# A nanobody against a Pseudomonas HigA antitoxin

The target, a HigA family addiction module antitoxin from Pseudomonas: MKHSHPGPLLTRRYLEPLGLKAQDLAVAMGISKSQLSRVLNGKCAITADVALRLEFVLGASAEMWMNVQREHDLAVSREGFDASKLTCLTHLWNDKGLEGEGSK

The starting nanobody: QVQLVESGGGLVQPGGSLRLSCVDSRSISDETIGNWYRQAPGKERELVAALFLHDQTVYADSVKGRFTISRDNAKNTVYLQMRDLKPEDTAVYYCNLLDTVTQELSPWGQGTQVTVSS

Modelled complex:
């Protein structure tokens, strides 16, 4: 999987180098240890609220956290994505500029 | 070479007070996270106090109410004020500083010895 959950990134880039335990960061963020632990273990998403708390406490931008989460969510969803019952509509507007092509 | 220097340790009787200082040749600002750790012989290093951004502080349970971490940007210093010292506080005390703008962590210094005994 190319895009890891942001939780392990937070552990690797912040908790480990600073010698901090999950409880220490949770207290600083004003959230429960259990809530933070679920994020760290990849069991729930970083929400915008959590991303803002991380920015406030650690300085890493909330946008960065949300982008890592977004990339992870799409990678997971793409792995299971099934288009077999969907209809591609791009044909309706892609033929307009090339009248000699016809439908393929 | 950038050097982080801990100072202010010494020998003190139980119930006494000390103030440790952490000075780095680089600037300390509101964007600096500062931590104090301690390591007793044969034990792992443990967090004592952390100062996150916006004055958010965290303390180990064993030191709550007795120790206070603070920062003085004008003096380029992070402090650990220790009060009501106990023999179990005996350790070498270390700090580290993380500049959250550059993501640079200060190198470890030599630490400062705190010894609490009668």
């Amino acid at each position: 999987m190319k895009h890891s959950h942001p939780g392990p990134l937070l552990t690797r880039r912040y908790l480990e180098p600073l010698g901090l335990k999950a409880q220490d960061l949770a207290v600083a963020m004003g959230i429960s240890k259990s809530q933070l632990s679920r994020v760290l273990n990849g069991k729930c998403a970083i929400t915008a609220d959590v991303a803002l708390r991380l920015e406030f406490v650690l300085g890493a931008s909330a946008e960065m956290w949300m982008n890592v989460q977004r990339e992870h969510d799409l990678a997971v969803s793409r792995e299971g994505f099934d288009a077999s019952k969907l209809t591609c509509l791009t044909h309706l507007w892609n033929d307009k500029g090339l009248e000699g092509e016809g439908s393929k | 070479q950038v050097q982080l220097v801990e100072s202010g340790g010494g020998l003190v009787q139980p119930g006494g007070s000390l103030r440790l200082s952490c000075v780095d040749s680089r600037s300390i600002s509101d964007e600096t996270i500062g931590n104090w750790y301690r390591q007793a012989p044969g034990k792992e290093r443990e967090l004592v106090a952390a100062l996150f951004l916006h004055d958010q502080t965290v303390y180990a349970d064993s030191v709550k109410g007795r120790f206070t971490i603070s920062r003085d940007n004008a003096k380029n210093t992070v402090y650990l004020q220790m009060r009501d010292l106990k023999p179990e506080d005996t350790a070498v005390y270390y700090c580290n500083l993380l500049d959250t703008v550059t993501q640079e962590l200060s190198p470890w210094g030599q630490g400062t010895q705190v010894t609490v005994s009668s």

The site on the target was largely nonpolar, comprising a mostly helical stretch from Arg13 to Leu20, a patch from Asp24 to Ala28, and a helix end and loop from Phe56 to Ala60. Numbering is sequential along each chain rather than following an antibody scheme.

All structures were predicted and all outcomes inferred from them, with nothing measured. Each variant was compared with the template, the best design up to that point. The first template, the starting nanobody, had no reliably placed binding pose.

## CDR3 and CDR1

The first variant put aspartate in place of Asn96 and arginine in place of Thr100, both in CDR3, and the modelled interface deteriorated. Neither design settled convincingly on the target, so there were no contacts to explain the difference.

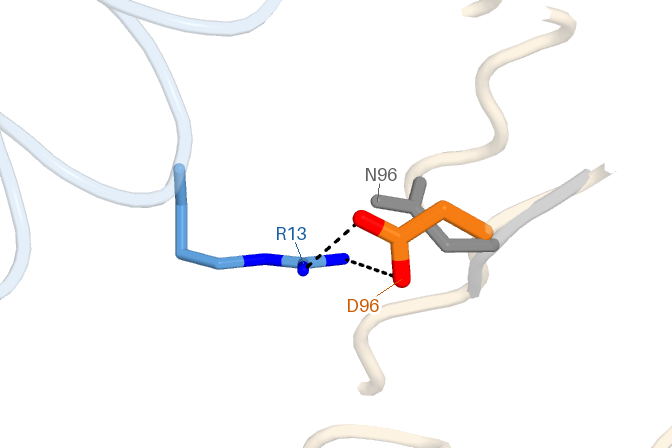
Aspartate in place of Asn96 near target Arg13, with the old binder laid onto the new pose; old side chains are gray, new ones orange and target residues blue. Here and below, any dashes link polar atoms that lie close in one sampled model; some don't hold up in repeat predictions, and the text doesn't count them.

With valine in place of Asn35 in CDR1, the modelled interface improved. A defined pose emerged, with Val35 against target Leu18. Exchanging a polar amide for a small hydrocarbon probably let this face cover the leucine without burying unsatisfied hydrogen-bonding groups. This variant became the template.

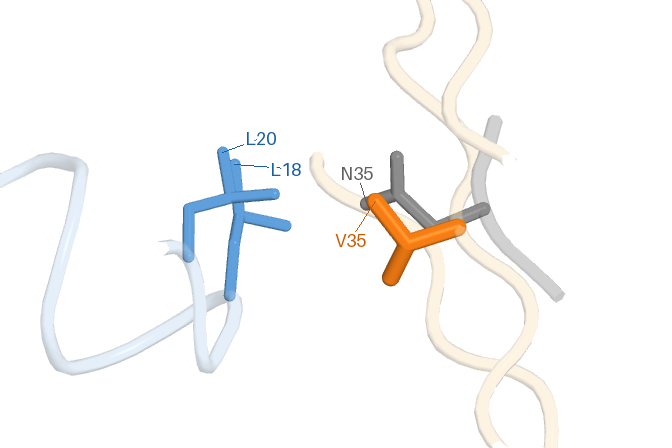
Valine in place of Asn35, with target Leu18 and Leu20.

## CDR2 and the surrounding loops

Phenylalanine in place of Leu53 in CDR2, together with tyrosine in place of Leu105 in CDR3, made the modelled interface deteriorate. Residue 53 kept its main-chain hydrogen bond to target Val57 and its packing on target Val57 and Leu58, and now reached target Gly59. Residue 105 still lay on target Pro17, whose backbone gained a hydrogen bond from binder Asn96. These added contacts left the setback unexplained.

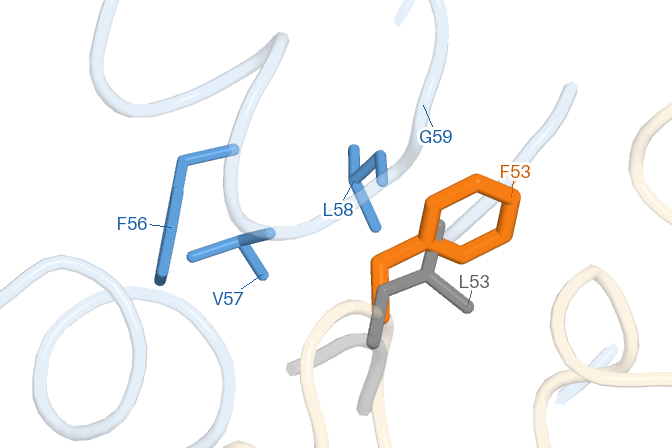
Phenylalanine in place of Leu53, with target Phe56 through Gly59.

Next came isoleucine in place of both Val35 and Leu53, and proline in place of Gln56. The modelled interface deteriorated, and the pose became uncertain. In the template, these positions had met target Leu18, Val57 and Leu58, and Phe56, respectively. Proline may have distorted CDR2, although either isoleucine could have contributed.

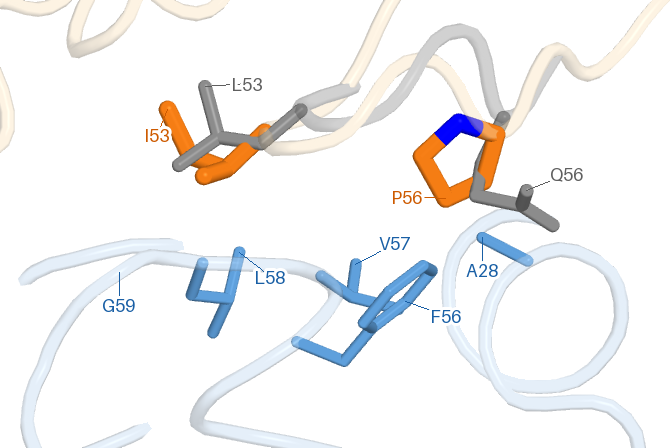
Isoleucine in place of Leu53 and proline in place of Gln56, with target Ala28 and Phe56 through Gly59.

When leucine went in place of His54 and phenylalanine in place of Gln56, the modelled interface deteriorated sharply. Both original CDR2 residues had leaned on target Phe56, with His54 also hydrogen-bonding to its backbone, and the variant had no dependable pose. Leucine's side chain cannot form such a bond, and a ring at 56 may have been too bulky.

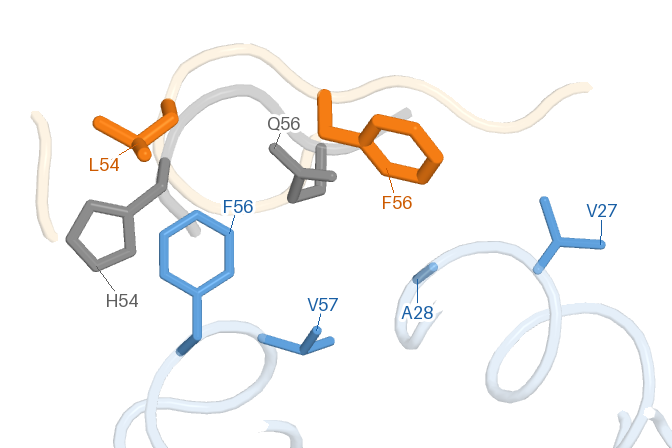
Leucine in place of His54 and phenylalanine in place of Gln56, with target Val27, Ala28, Phe56 and Val57.

A variant with isoleucine in place of Gln56, glycine in place of Thr100 and leucine in place of Gln103 improved the modelled interface. Ile56 added target Ala28 to the existing contact with target Phe56. In CDR3, Leu103 traded a hydrogen bond to target Tyr14 for packing against that ring and target Arg13. Gly100 gave up threonine's packing on target Leu58 and only grazed the surface. Broader nonpolar coverage was a plausible cause, though no mutation could be credited alone. All three entered the template.

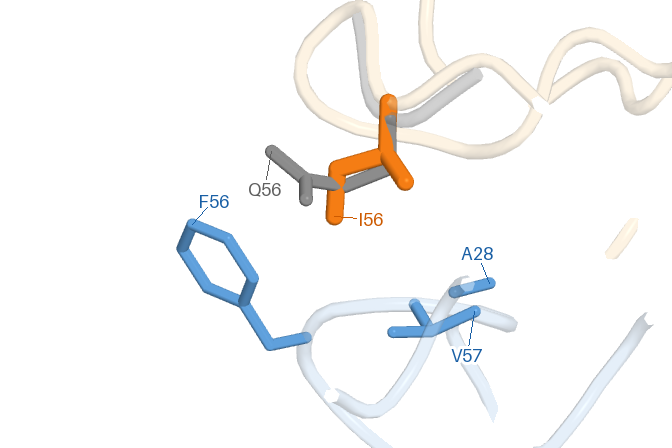
Isoleucine in place of Gln56, with target Ala28, Phe56 and Val57.

Leucine in place of Ala50, tyrosine in place of Phe52 and aspartate in place of Val58, all in CDR2, caused a severe deterioration of the modelled interface. The nanobody could no longer be placed reliably. Ala50 had just brushed target Leu20, Phe52 had nestled among target Leu20, Ala28, Val57 and Leu58, and Val58 had covered target Asp24, Val27 and Ala28. Crowding, a buried hydroxyl or repulsion from target Asp24 could each have been responsible.

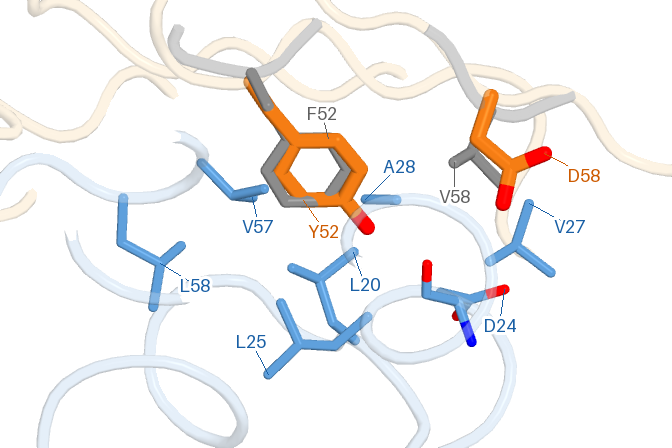
Tyrosine in place of Phe52 and aspartate in place of Val58, laid onto the template's pose, with target Leu20, Asp24, Val27, Ala28, Val57 and Leu58.

## The two flanks of the site

With aspartate in place of Val35, phenylalanine in place of Leu103 and glutamine in place of Leu105, the modelled interface deteriorated greatly. The template's packing on target Leu18, Arg13, Tyr14 and Pro17 gave way to an undefined pose. Burying a carboxylate against leucine would be costly, but the CDR3 mutations might also have mattered.

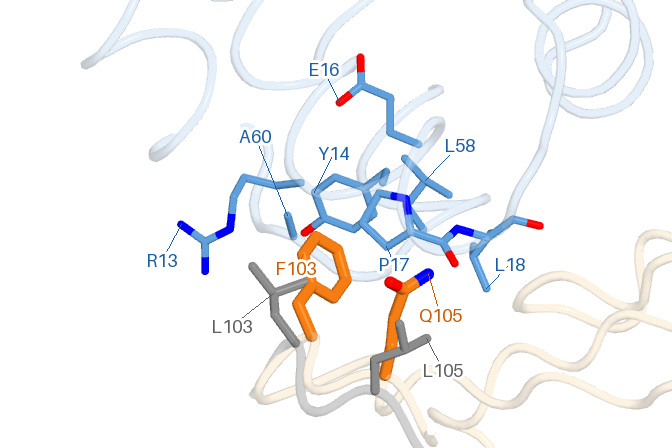
Phenylalanine in place of Leu103 and glutamine in place of Leu105, laid onto the template's pose, with target Arg13, Tyr14, Pro17 and Leu18.

On the other flank, asparagine in place of His54 left the modelled interface essentially unchanged. Like histidine, asparagine packed on target Phe56 and hydrogen-bonded to its backbone, suggesting that a polar donor mattered more than the ring. The template kept His54.

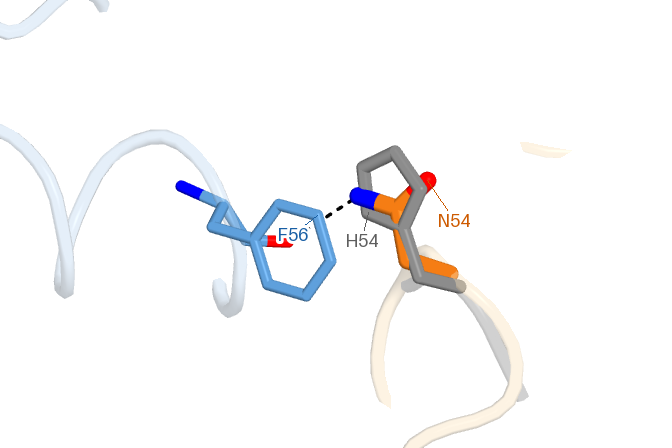
Asparagine in place of His54, with target Phe56.

The modelled interface deteriorated with isoleucine in place of Leu53, glycine in place of His54 and serine in place of Gly100. Ile53 preserved leucine's contacts and added target Gly59, binder Ile56 picked up target Val57, and Ser100 remained in only glancing contact. Gly54, however, lost the hydrogen bond and most of the packing with target Phe56, the likeliest cost.

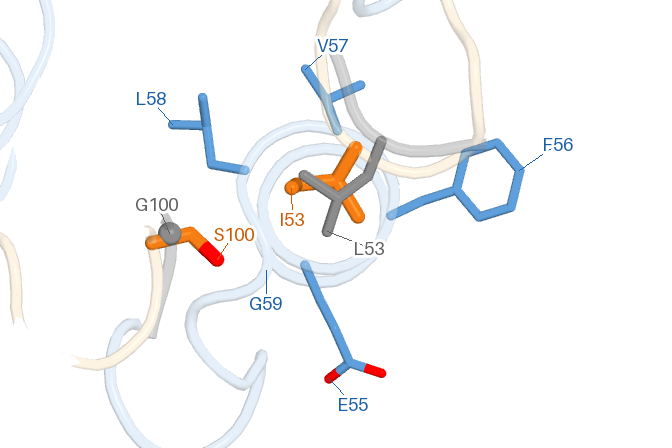
Isoleucine in place of Leu53 and serine in place of Gly100, with target Glu55 through Gly59.

Aspartate in place of Val35, this time paired with tyrosine in place of Leu105, made the modelled interface deteriorate drastically. No credible pose remained to preserve the contacts with target Leu18 and Pro17. An earlier variant carrying Tyr105 had stayed docked, whereas neither Asp35 variant did, which pointed toward the charge.

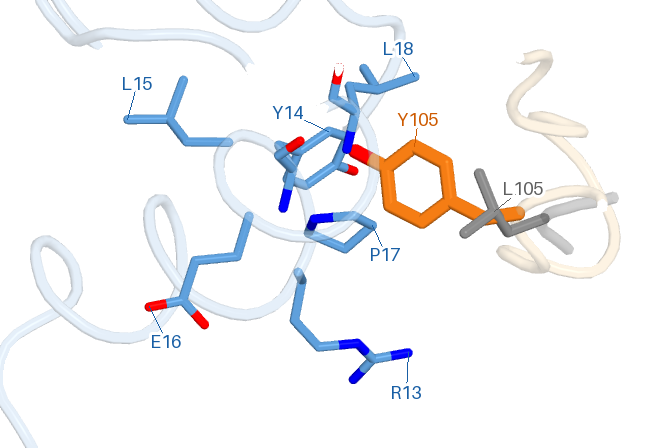
Tyrosine in place of Leu105, laid onto the template's pose, with target Arg13 through Leu18.

## The central nonpolar surface and its rim

Leucine in place of Phe52 and methionine in place of Leu105 brought a large deterioration in the modelled interface. Leu52 held only target Val57, losing target Leu20, Ala28 and Leu58, while Met105 scarcely reached target Pro17. The nanobody also shifted. Its Ile33 and Val35 left target Leu18, its Tyr37 moved a hydrogen bond from the backbone of target Gly19 to that of Pro17, and its Leu47 and Val58 picked up target Gly19 and Leu20, respectively. The phenyl ring had probably anchored the pose by bridging separate target segments.

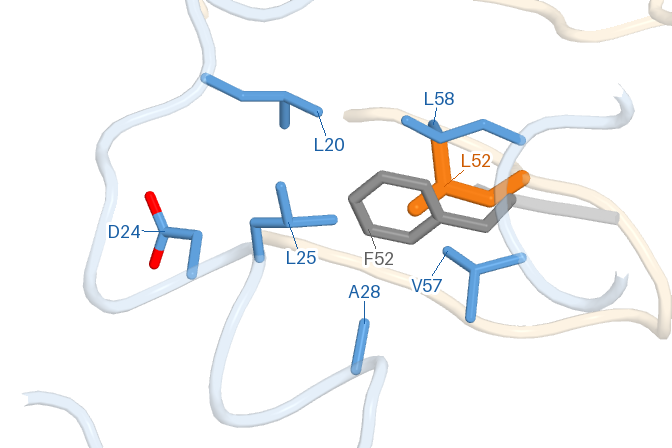
Leucine in place of Phe52, with target Leu20, Asp24, Leu25, Ala28, Val57 and Leu58.

Glycine in place of Leu53, combined with histidine in place of Asn96, improved the modelled interface. Gly53 shed the packing on target Val57 and Leu58 but retained the main-chain hydrogen bond, and His96 only skimmed target Pro17 and Leu18. The gains lay elsewhere: binder Ile33 reached target Tyr14, Val35 reached target Leu20, and Gly100 formed a backbone hydrogen bond to target Tyr14. Removing the leucine may have allowed closer seating, although the histidine's share could not be separated. Both mutations were carried forward.

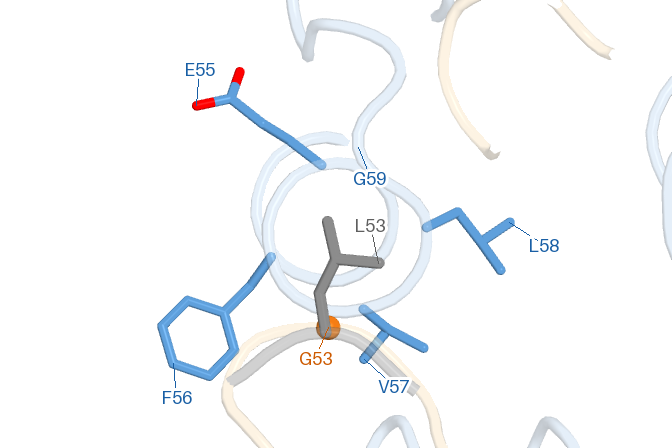
Glycine in place of Leu53, with target Glu55 through Gly59.

The modelled interface deteriorated badly with arginine in place of Ile33 in CDR1 and methionine in place of Leu98 in CDR3. Both original residues had rested on target Tyr14 and Leu18, with Ile33 also touching target Leu58, and the variant found no clear pose. A long, charged side chain in that oily cluster seemed the more probable cause.

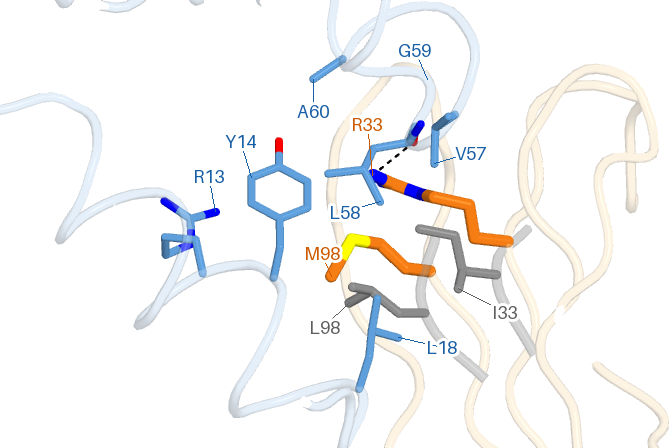
Arginine in place of Ile33 and methionine in place of Leu98, with target Tyr14, Leu18 and Leu58.

Isoleucine in place of Leu103, on its own, made the modelled interface deteriorate. Both isomers packed on target Arg13 and Tyr14, so the contacts gave no explanation. Branching nearer the backbone may have fitted less well.

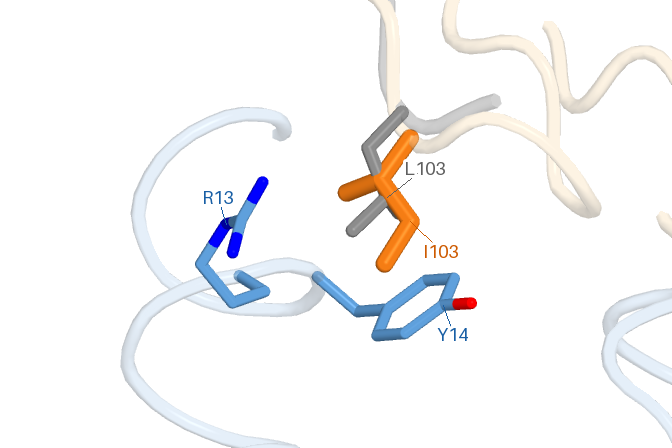
Isoleucine in place of Leu103, with target Arg13 and Tyr14.

Tyrosine in place of Ile56 and serine in place of Gly100 were followed by a steep deterioration of the modelled interface. Ile56 had fitted against target Ala28 and Phe56, and Gly100 had hydrogen-bonded to target Tyr14, but the variant's placement was unresolved. As with phenylalanine earlier, a ring at 56 may have been too large, and serine may have disturbed the CDR3 backbone.

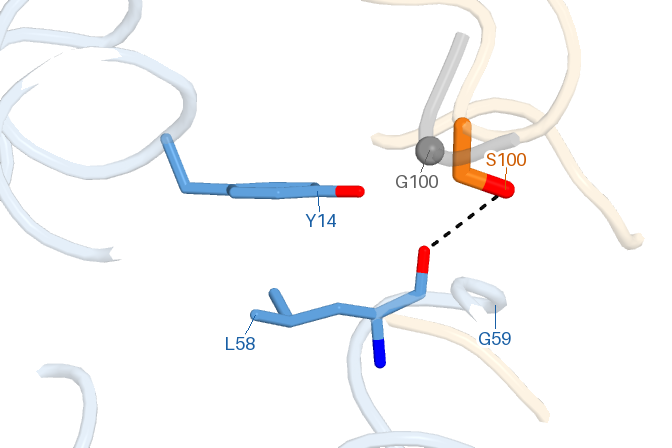
Serine in place of Gly100, with target Tyr14, Leu58 and Gly59.

With leucine in place of Ile33, the modelled interface stayed about the same. Leucine covered the same target residues, Tyr14, Leu18 and Leu58, and binder Phe52 gained a contact with target Leu25. Either aliphatic shape apparently served, and the template retained Ile33.

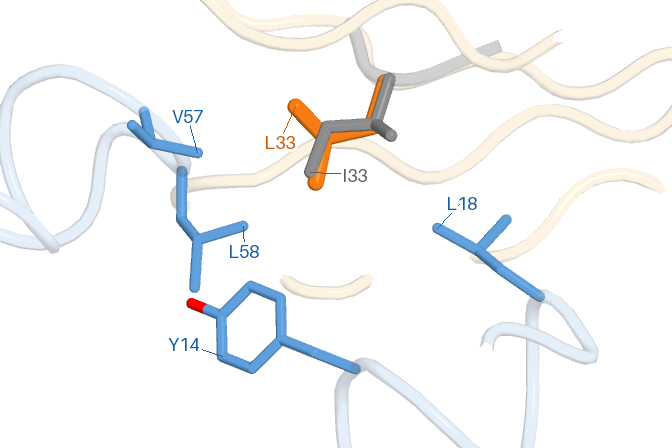
Leucine in place of Ile33, with target Tyr14, Leu18, Val57 and Leu58.

## The whole interface

The best design overall carried Val35, Gly53, Ile56, His96, Gly100 and Leu103: QVQLVESGGGLVQPGGSLRLSCVDSRSISDETIGVWYRQAPGKERELVAALFGHDITVYADSVKGRFTISRDNAKNTVYLQMRDLKPEDTAVYYCHLLDGVTLELSPWGQGTQVTVSS

Its modelled interface was far better than that of the starting nanobody, although the prediction was only moderately confident.

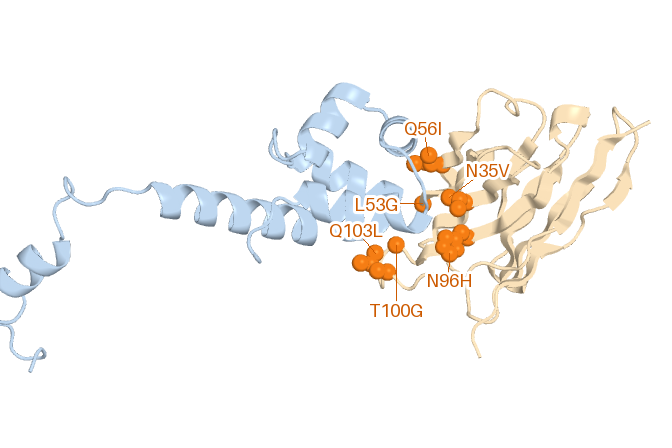
The final complex, with the target pale blue, the binder pale orange and side chains that differ from the start as orange spheres.

The predictions favored a closely fitted nonpolar face. At its centre, aliphatic binder residues at 33, 35 and 98 covered target Leu18 and its neighbours, while Phe52 bridged target Leu20, Ala28, Val57 and Leu58. Binder Ile56 and Val58 extended the cover around target Ala28, and leucines at 103 and 105 lay along the target helix from Arg13 to Pro17.

The favored polar contacts mostly engaged the target's backbone: framework Tyr37 with target Leu18 and Gly19, the main chain of binder residue 53 with target Val57, and histidine or asparagine at 54 with target Phe56. Glycine at binder positions 53 and 100 accompanied the best fit, though neither was tested alone.

The predictions argued against charge at binder positions 33, 35 and 58, replacing Phe52, removing the donor at 54, and rings at 56, all judged from combined mutations, and against isoleucine at 103, tested singly.